# Editing an antibody against an ArnR1-like winged helix protein

Our target is an ArnR1-like winged helix-turn-helix domain-containing protein from Nitrososphaerota.

Here is its sequence: MKYRSRSEIVRSILEAANAGQGASRTRLMYKSYLAYNQLKEYLGTLQENGLIDYEVGMRCYRITEKGIRLLELQNKMEEIAPINYVNKNS

And here is the antibody Fv we start from: VH: QVQLVQSGAEVKKPGASVKVSCKASGYTFTSRNSNWMRQAPGQGLEWMGWIGPDGDFETYADKFQGRVTFTLDTSISTAYMELSRLRSDDTAVYYCARADRGENNDEIYWGQGTLVTVSS VL: DVVMTQSPLSLPVTLGQPASISCRSSQSLVNIIGLTALHWYLQKPGQSPQLLIYLVSNRASGVPDRFSGSGSGTDFTLKISRVEAEDVGVYYCMQNVEGHRTFGQGTKLEIK

Backbone model:
């Protein structure tokens, strides 16, 4: 199992929530490789900052326009300075 | 126009339980956490915890762990807070709060508060 | 838990004069997306609390520009450039850096 930065984990959650109709909690856990309690903390922060919403009728999480902008910024940062996000030390 | 409307004031005896409801009126607007706070008379705000919009994620402040339960009825846009084994120092105004849906996270809606009085 | 410490706890101010409220956290409030999760609320007499400033320095909708927030690390400040009668109430700082919220003790602003 490789180590991931918090930024990479946030990206995985937002990308999963950006696909199709969104992502269920189970799909978010799968796509992010997070256990329930870990995902709960990430989702709490993402929702409080308006990056992700829950669609009650669809029972899924969807990325917001603000979340899409964050993904775009992350993509631009990765293009310029990828070494800031890469490190497995073992 | 969106409002959070809480259930009315309650008077309880020590050892009882209380269940406070918080219903979004108008359009359903938030798909985010429902937070619960309380404020004892003349005192500051105290966070009790939150429940996620899917009804399965919940976090309780340590002080309330084991005495408080949050539930959600998404079909009627209502959150519930139940506090058990009430003590006189649980006398407080209880508030629910939910974020506005959308890009701007600068609009937070608070309920009007529910006074719970615990007296013998 | 993150401890939030406000000063002063009581703030009598003459109308038209500036006011300043300090908030200190027991640890960094930088969250997992790199934002500083420090917010200010105002509770006017007889009302529910309302959001005033979010993420250190952003004014909530409808908040006059005489309110400003600043700070970094663990030290934060709310300023009112000219206090008006409608500003009376209790001001709270609040953090939600890791999903748990904690409030400062409150600063009661009064017109003297």
């Amino acid at each position: 199992m490789k180590y991931r930065s918090r930024s990479e984990i946030v990206r995985s959650i937002l990308e999963a929530a950006n696909a199709g109709q969104g992502a269920s909690r189970t799909r978010l856990m799968y796509k992010s490789y997070l256990a329930y309690n870990q995902l709960k903390e990430y989702l709490g922060t993402l929702q409080e900052n308006g990056l992700i919403d829950y669609e009650v009728g669809m029972r899924c999480y969807r990325i917001t326009e603000k979340g899409i902008r964050l993904l775009e910024l992350q993509n631009k940062m990765e293009e310029i300075a990828p070494i800031n996000y890469v490190n497995k030390n073992s | 126009q969106v409002q959070l409307v809480q259930s009315g004031a309650e008077v309880k005896k020590p050892g009882a339980s209380v269940k406070v409801s918080c219903k979004a009126s108008g359009y359903t607007f938030t798909s985010r956490n429902s937070n619960w706070m309380r404020q004892a008379p003349g005192q500051g705000l105290e966070w009790m915890g939150w429940i996620g919009p899917d009804g399965d994620f919940e976090t309780y402040a340590d002080k309330f762990q084991g005495r408080v339960t949050f539930t959600l009825d998404t079909s009627i846009s209502t959150a519930y807070m139940e506090l058990s084994r009430l003590r006189s120092d649980d006398t407080a105004v209880y508030y629910c709060a939910r974020a506005d849906r959308g890009e701007n996270n600068d609009e937070i809606y608070w309920g009007q508060g529910t006074l719970v009085t615990v007296s013998s | 838990d993150v401890v939030m410490t406000q000063s002063p706890l009581s703030l009598p101010v003459t109308l038209g004069q500036p006011a300043s409220i300090s908030c200190r956290s027991s640890q960094s409030l930088v969250n997992i997306i790199g934002l500083t999760a420090l917010h200010w609320y105002l509770q006017k007499p007889g009302q529910s609390p309302q959001l005033l400033i979010y993420l250190v320095s952003n004014r909530a909708s409808g908040v006059p520009d005489r309110f400003s927030g600043s700070g970094s690390g663990t030290d934060f400040t709310l300023k009112i450039s000219r206090v008006e009668a409608e500003d009376v109430g209790v001001y709270y700082c609040m953090q939600n850096v890791e999903g748990h919220r904690t409030f400062g003790q409150g600063t009661k602003l009064e017109i003297k």

Every structure and every effect on binding that follows is computed rather than measured.

## 1. L:I32->V

For the L:I32->V variant, predicted affinity stays about level with the template, our best design so far. H: and L: mark the antibody's heavy and light chains, each numbered sequentially; unprefixed residues are the target's.

In CDR-L1, the isoleucine lies against R6, V10, Y42 and T45. Valine, a carbon shorter, keeps R6 and V10 but lets go of Y42 and T45, apparently at little cost. The starting design remains our template.

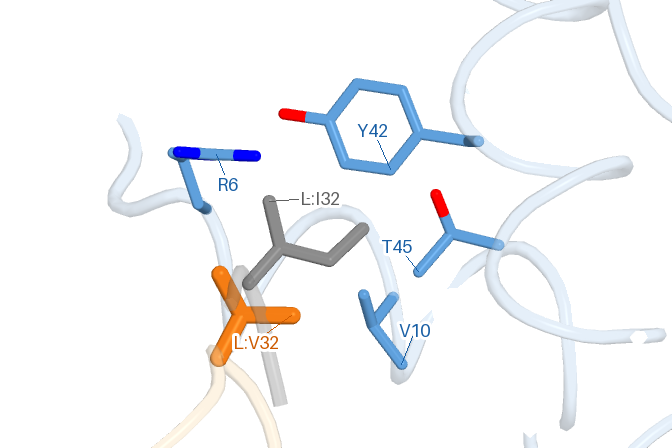
L:I32->V, with the old side chain in gray, the new one in orange, and target residues R6, V10, Y42 and T45 in blue. Throughout, dashed lines are the polar contacts of just the one model drawn; the text goes by what most predictions agree on, which may be fewer bonds.

## 2. L:N31->S and L:R101->K

The variant with L:N31->S and L:R101->K shows poorer predicted binding. In CDR-L1, serine loses the asparagine's contact with T45. In CDR-L3, lysine preserves the arginine's salt bridge to E48. The heavy chain gains hydrogen bonds to E48 but gives up some packing against L39, K40 and Q47. We cannot tell which edit is responsible, and we keep neither.

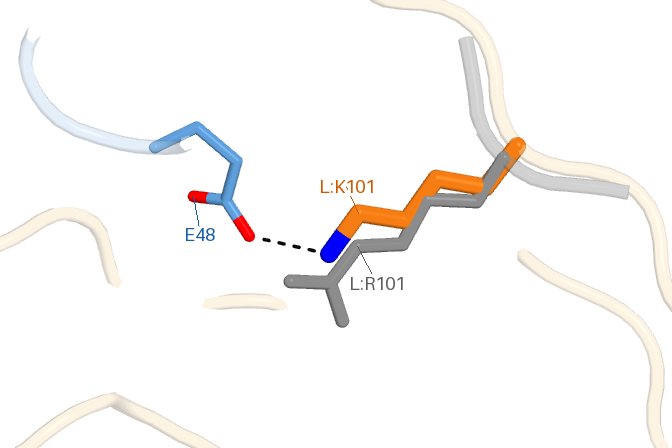
L:R101->K beside target E48, with the old binder laid onto the new pose.

## 3. H:F57->M

Should the binder carry H:F57->M, its affinity is expected to rise. This CDR-H2 side chain sits among R25, Y36, L39, K40 and L43, and methionine touches the same residues that phenylalanine does. So the contacts alone don't explain the gain. Perhaps a flexible, nonpolar chain settles among these neighbours more comfortably than a rigid ring. This becomes our template.

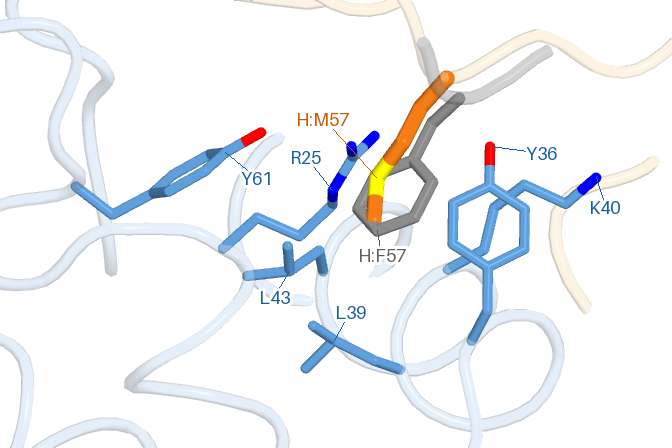
H:F57->M among target residues R25, Y36, L39, K40, L43 and Y61.

## 4. H:T30->E

For predicted binding, H:T30->E is of little consequence. Threonine, in CDR-H1, only grazes Y54 and V56, while the longer glutamate rests against V56. A valine offers nothing to the new charge, which may be why the closer contact earns so little. We stay with threonine.

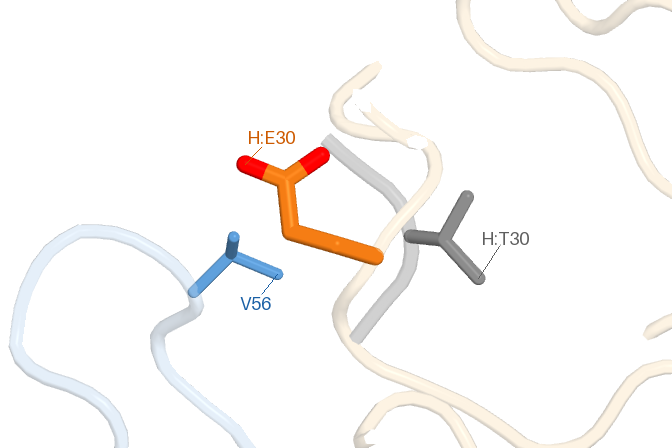
H:T30->E beside target V56.

## 5. H:M57->D

For the H:M57->D variant, predicted affinity falls sharply relative to the template. Methionine nestles among R25, Y36, L39, K40 and L43; with aspartate, the complex cannot be modelled reliably, so we have no new contacts to read.

You might expect R25 and K40 to welcome an acid. But phenylalanine and methionine both fit here, which suggests that the site wants nonpolar bulk, and a short carboxylate is costly to pull out of water. Methionine stays.

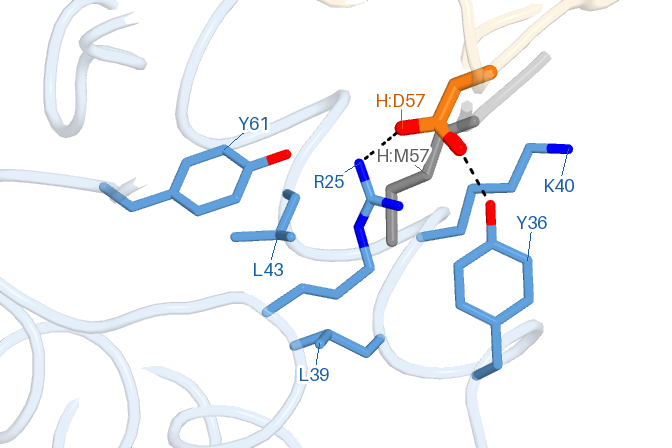
H:M57->D with target residues R25, Y36, L39, K40, L43 and Y61.

## 6. H:D56->N

The H:D56->N variant shows essentially unchanged computed binding. In this template, the CDR-H2 aspartate only brushes R25 and Y36. Asparagine makes a backbone hydrogen bond with R25, leans on Y54 and hydrogen-bonds to Y61. Meanwhile H:D54 loses its own bond to Y61, H:S31 loses its backbone bond to Y54, and H:P53 leaves Q47. It looks like an even trade, and the template stands.

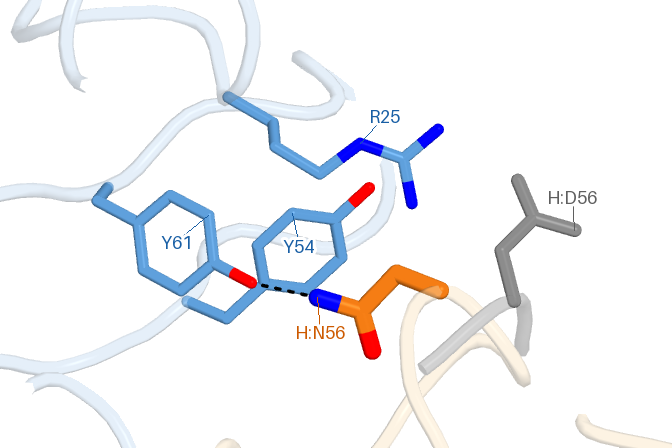
H:D56->N with target residues R25, Y54 and Y61.

## 7. H:S31->Y and L:L55->Q

Should the binder carry H:S31->Y and L:L55->Q, its affinity is predicted to hold roughly steady. In CDR-H1, tyrosine keeps the serine's backbone pairing with Y54, which needs no particular side chain. It picks up V56, but drops the contact with D53 and a backbone hydrogen bond with Q47. In CDR-L2, glutamine turns the leucine's glancing touch on N49 into a hydrogen bond. Gains and losses may cancel, and neither edit goes forward.

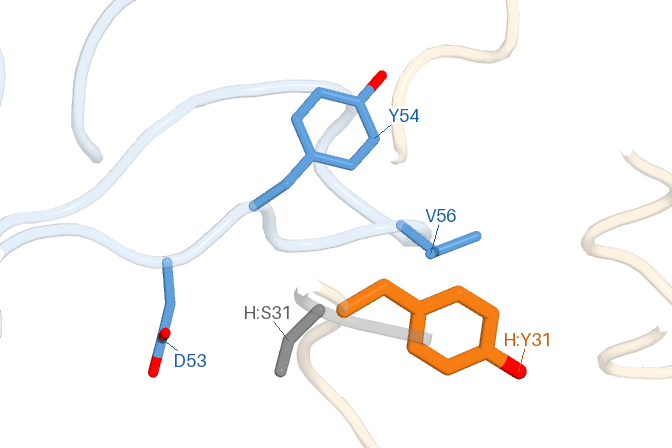
H:S31->Y with target residues D53, Y54 and V56.

## 8. H:M57->F and L:I33->V

For modelled binding, the pairing of H:M57->F with L:I33->V is harmful. Phenylalanine returns to the same neighbours that methionine has. In CDR-L1, valine holds on to V10 and L51 but, unlike isoleucine, falls short of N49. H:S31 also slips off D53.

We have already seen phenylalanine fare worse than methionine, so that reversal could account for the drop, and the valine's share is unknown. We keep the template.

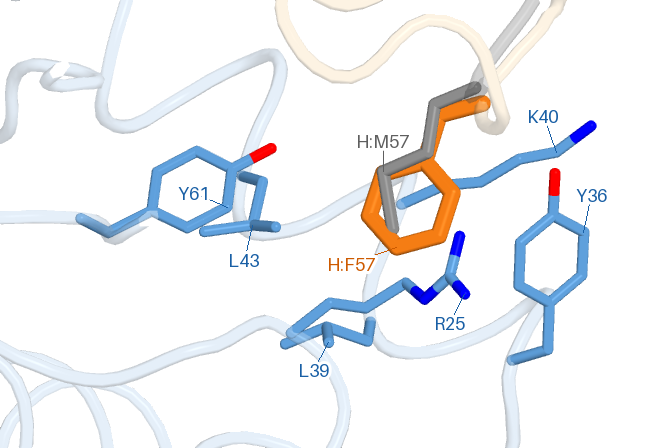
H:M57->F among target residues R25, Y36, L39, K40, L43 and Y61.

## 9. H:G55->P

For the H:G55->P variant, predicted affinity rises relative to the template. Neither residue makes a lasting contact with the target, so the effect is presumably indirect. Proline restricts the backbone where glycine leaves it free, and it may hold CDR-H2 in a useful shape.

Elsewhere, H:D56 settles against R25 and L:I32 reaches L46, while H:M57 leaves L39, H:P53 leaves Q47, and H:S31 loses its backbone bond to Y54. That mixed picture doesn't establish a cause. We carry the proline forward.

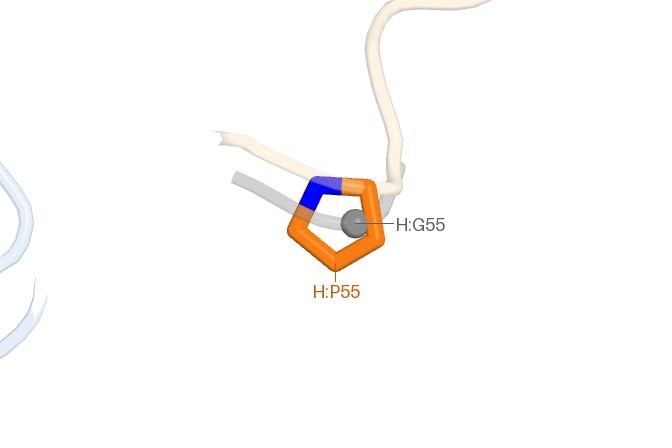
H:G55->P, with no target residue near enough to be drawn.

## 10. H:G102->S

The H:G102->S variant shows about the same predicted binding. This CDR-H3 glycine skims N49, G50 and K66, and serine finds no stable partner. A salt bridge appears elsewhere, between L:E98 and R6, without any clear overall benefit. Glycine stays.

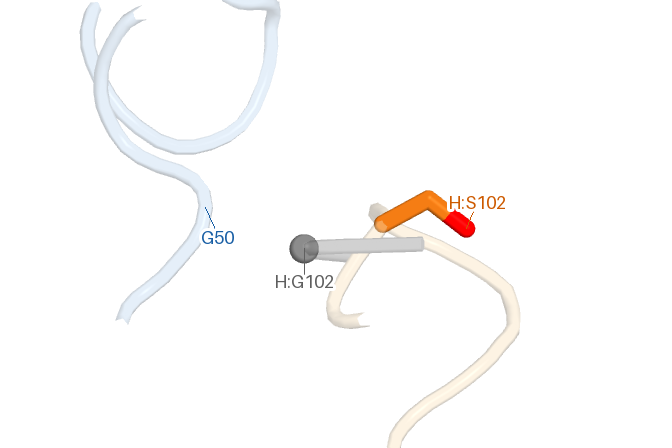
H:G102->S near target G50.

## 11. H:D56->Y

Should the binder carry H:D56->Y, its affinity is expected to fall steeply. In the present template, the aspartate lies against R25, forms a salt bridge with it, and makes a backbone hydrogen bond with Y36. Tyrosine replaces all that with a backbone hydrogen bond to K40, and the binder shifts on the target. Some new contacts form, but H:D54 loses its salt bridge to R25, H:W50 comes off K40, and H:P53 comes off Y54.

Remember that neutral asparagine is tolerated here, though on an earlier template. The ring's bulk may therefore matter as much as the missing charge. We keep aspartate.

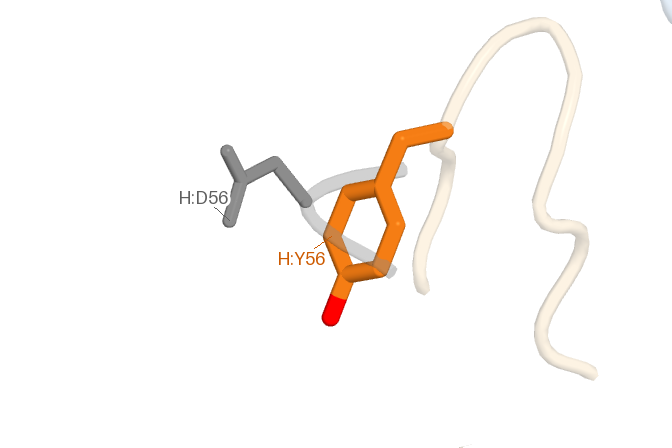
H:D56->Y, with the old binder laid onto the new pose and no target residue near enough to be drawn.

## 12. H:G102->A

For computed binding, H:G102->A makes little difference. Like serine, alanine gives up the glycine's faint contacts with N49, G50 and K66 and gains nothing lasting. This spot in CDR-H3 seems indifferent among these small residues, and the template is unchanged.

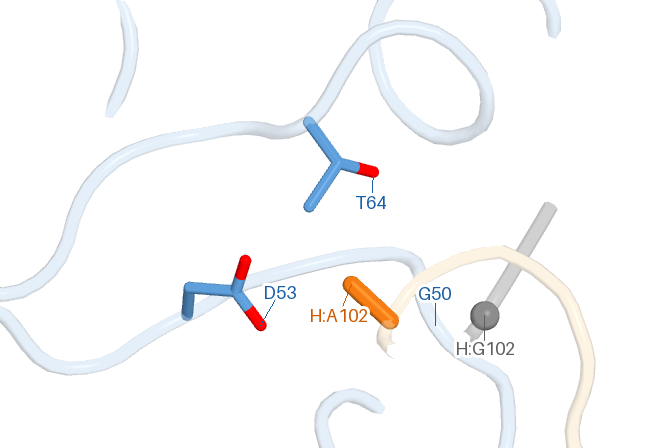
H:G102->A with target residues G50, D53 and T64.

## 13. H:N33->D

For the H:N33->D variant, predicted affinity falls relative to the template. The CDR-H1 asparagine sits at the fringe of G44, Q47 and E48. Aspartate has nearly the same shape, but it puts a negative charge beside E48, so repulsion is the likely explanation. H:W50 also loses its contact with K40. We leave this edit behind.

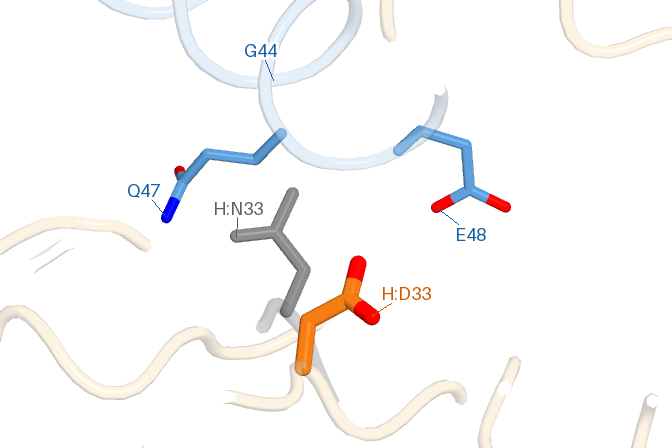
H:N33->D with target residues G44, Q47 and E48.

## 14. L:I33->L and L:E98->S

The variant with L:I33->L and L:E98->S shows better predicted binding. In CDR-L1, leucine keeps the isoleucine's contacts with V10, N49 and L51 and adds T45, although its neighbour L:I32 releases V10 and L46. In CDR-L3, glutamate hardly meets E41, whereas serine tucks against it.

Leucine's branching may fit better, and serine may spare the binder an encounter between acids. Neither edit is tested alone, so we credit the pair and take both into the template.

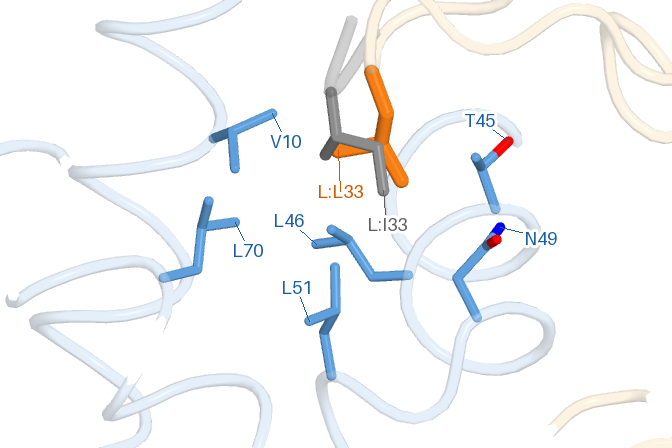
L:I33->L among target residues V10, T45, L46, N49, L51 and L70.

## 15. H:D100->I

Should the binder carry H:D100->I, its modelled affinity holds about steady. Swapping an acid for a hydrocarbon is a big chemical change, but neither residue engages the target consistently from this CDR-H3 position, which probably explains the indifference. Aspartate stays.

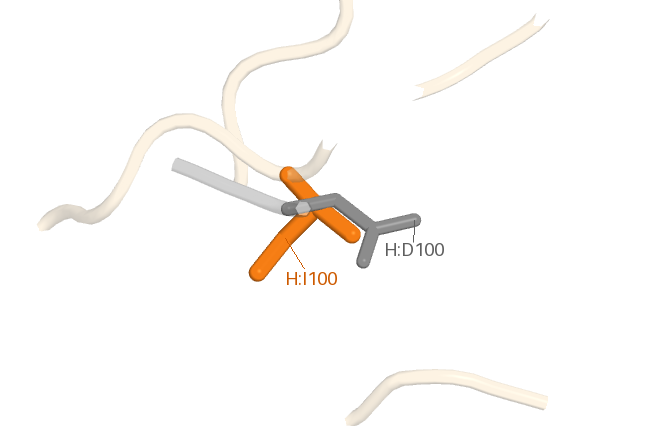
H:D100->I, with no target residue near enough to be drawn.

## What this target wants

Our best design carries H:G55->P, H:F57->M, L:I33->L and L:E98->S. It is predicted to bind far better than the starting design, with moderate confidence in the modelled interface.

Here is its sequence: VH: QVQLVQSGAEVKKPGASVKVSCKASGYTFTSRNSNWMRQAPGQGLEWMGWIGPDPDMETYADKFQGRVTFTLDTSISTAYMELSRLRSDDTAVYYCARADRGENNDEIYWGQGTLVTVSS VL: DVVMTQSPLSLPVTLGQPASISCRSSQSLVNILGLTALHWYLQKPGQSPQLLIYLVSNRASGVPDRFSGSGSGTDFTLKISRVEAEDVGVYYCMQNVSGHRTFGQGTKLEIK

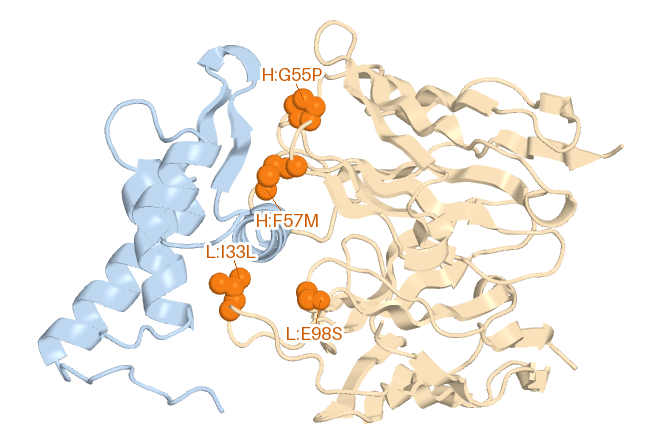
The whole final complex, with the target in pale blue, the binder in pale orange, and side chains that differ from the start as orange spheres.

So what do the predictions favor? In CDR-H2, they favor flexible, nonpolar H:M57 against R25, Y36, K40 and L43, with H:P55 possibly steadying the loop. Compact polar side chains suit the approach to R25, where H:D54 and H:D56 form salt bridges, and the aromatic H:W50 rests on K40 nearby.

On the light chain, they favor aliphatic residues in CDR-L1, with L:L33 against V10, T45, N49 and L51, together with small, neutral L:S98 beside E41. The target's acids also find partners in the final model: E48 has L:R101 and L:N96, and D53 has H:R32, though no variant tests those residues alone.

The edits tried at H:T30, H:D100 and H:G102 offer little. What the predictions warn against is a short acid in place of H:M57, a bulky ring in place of H:D56, and a negative charge facing E48.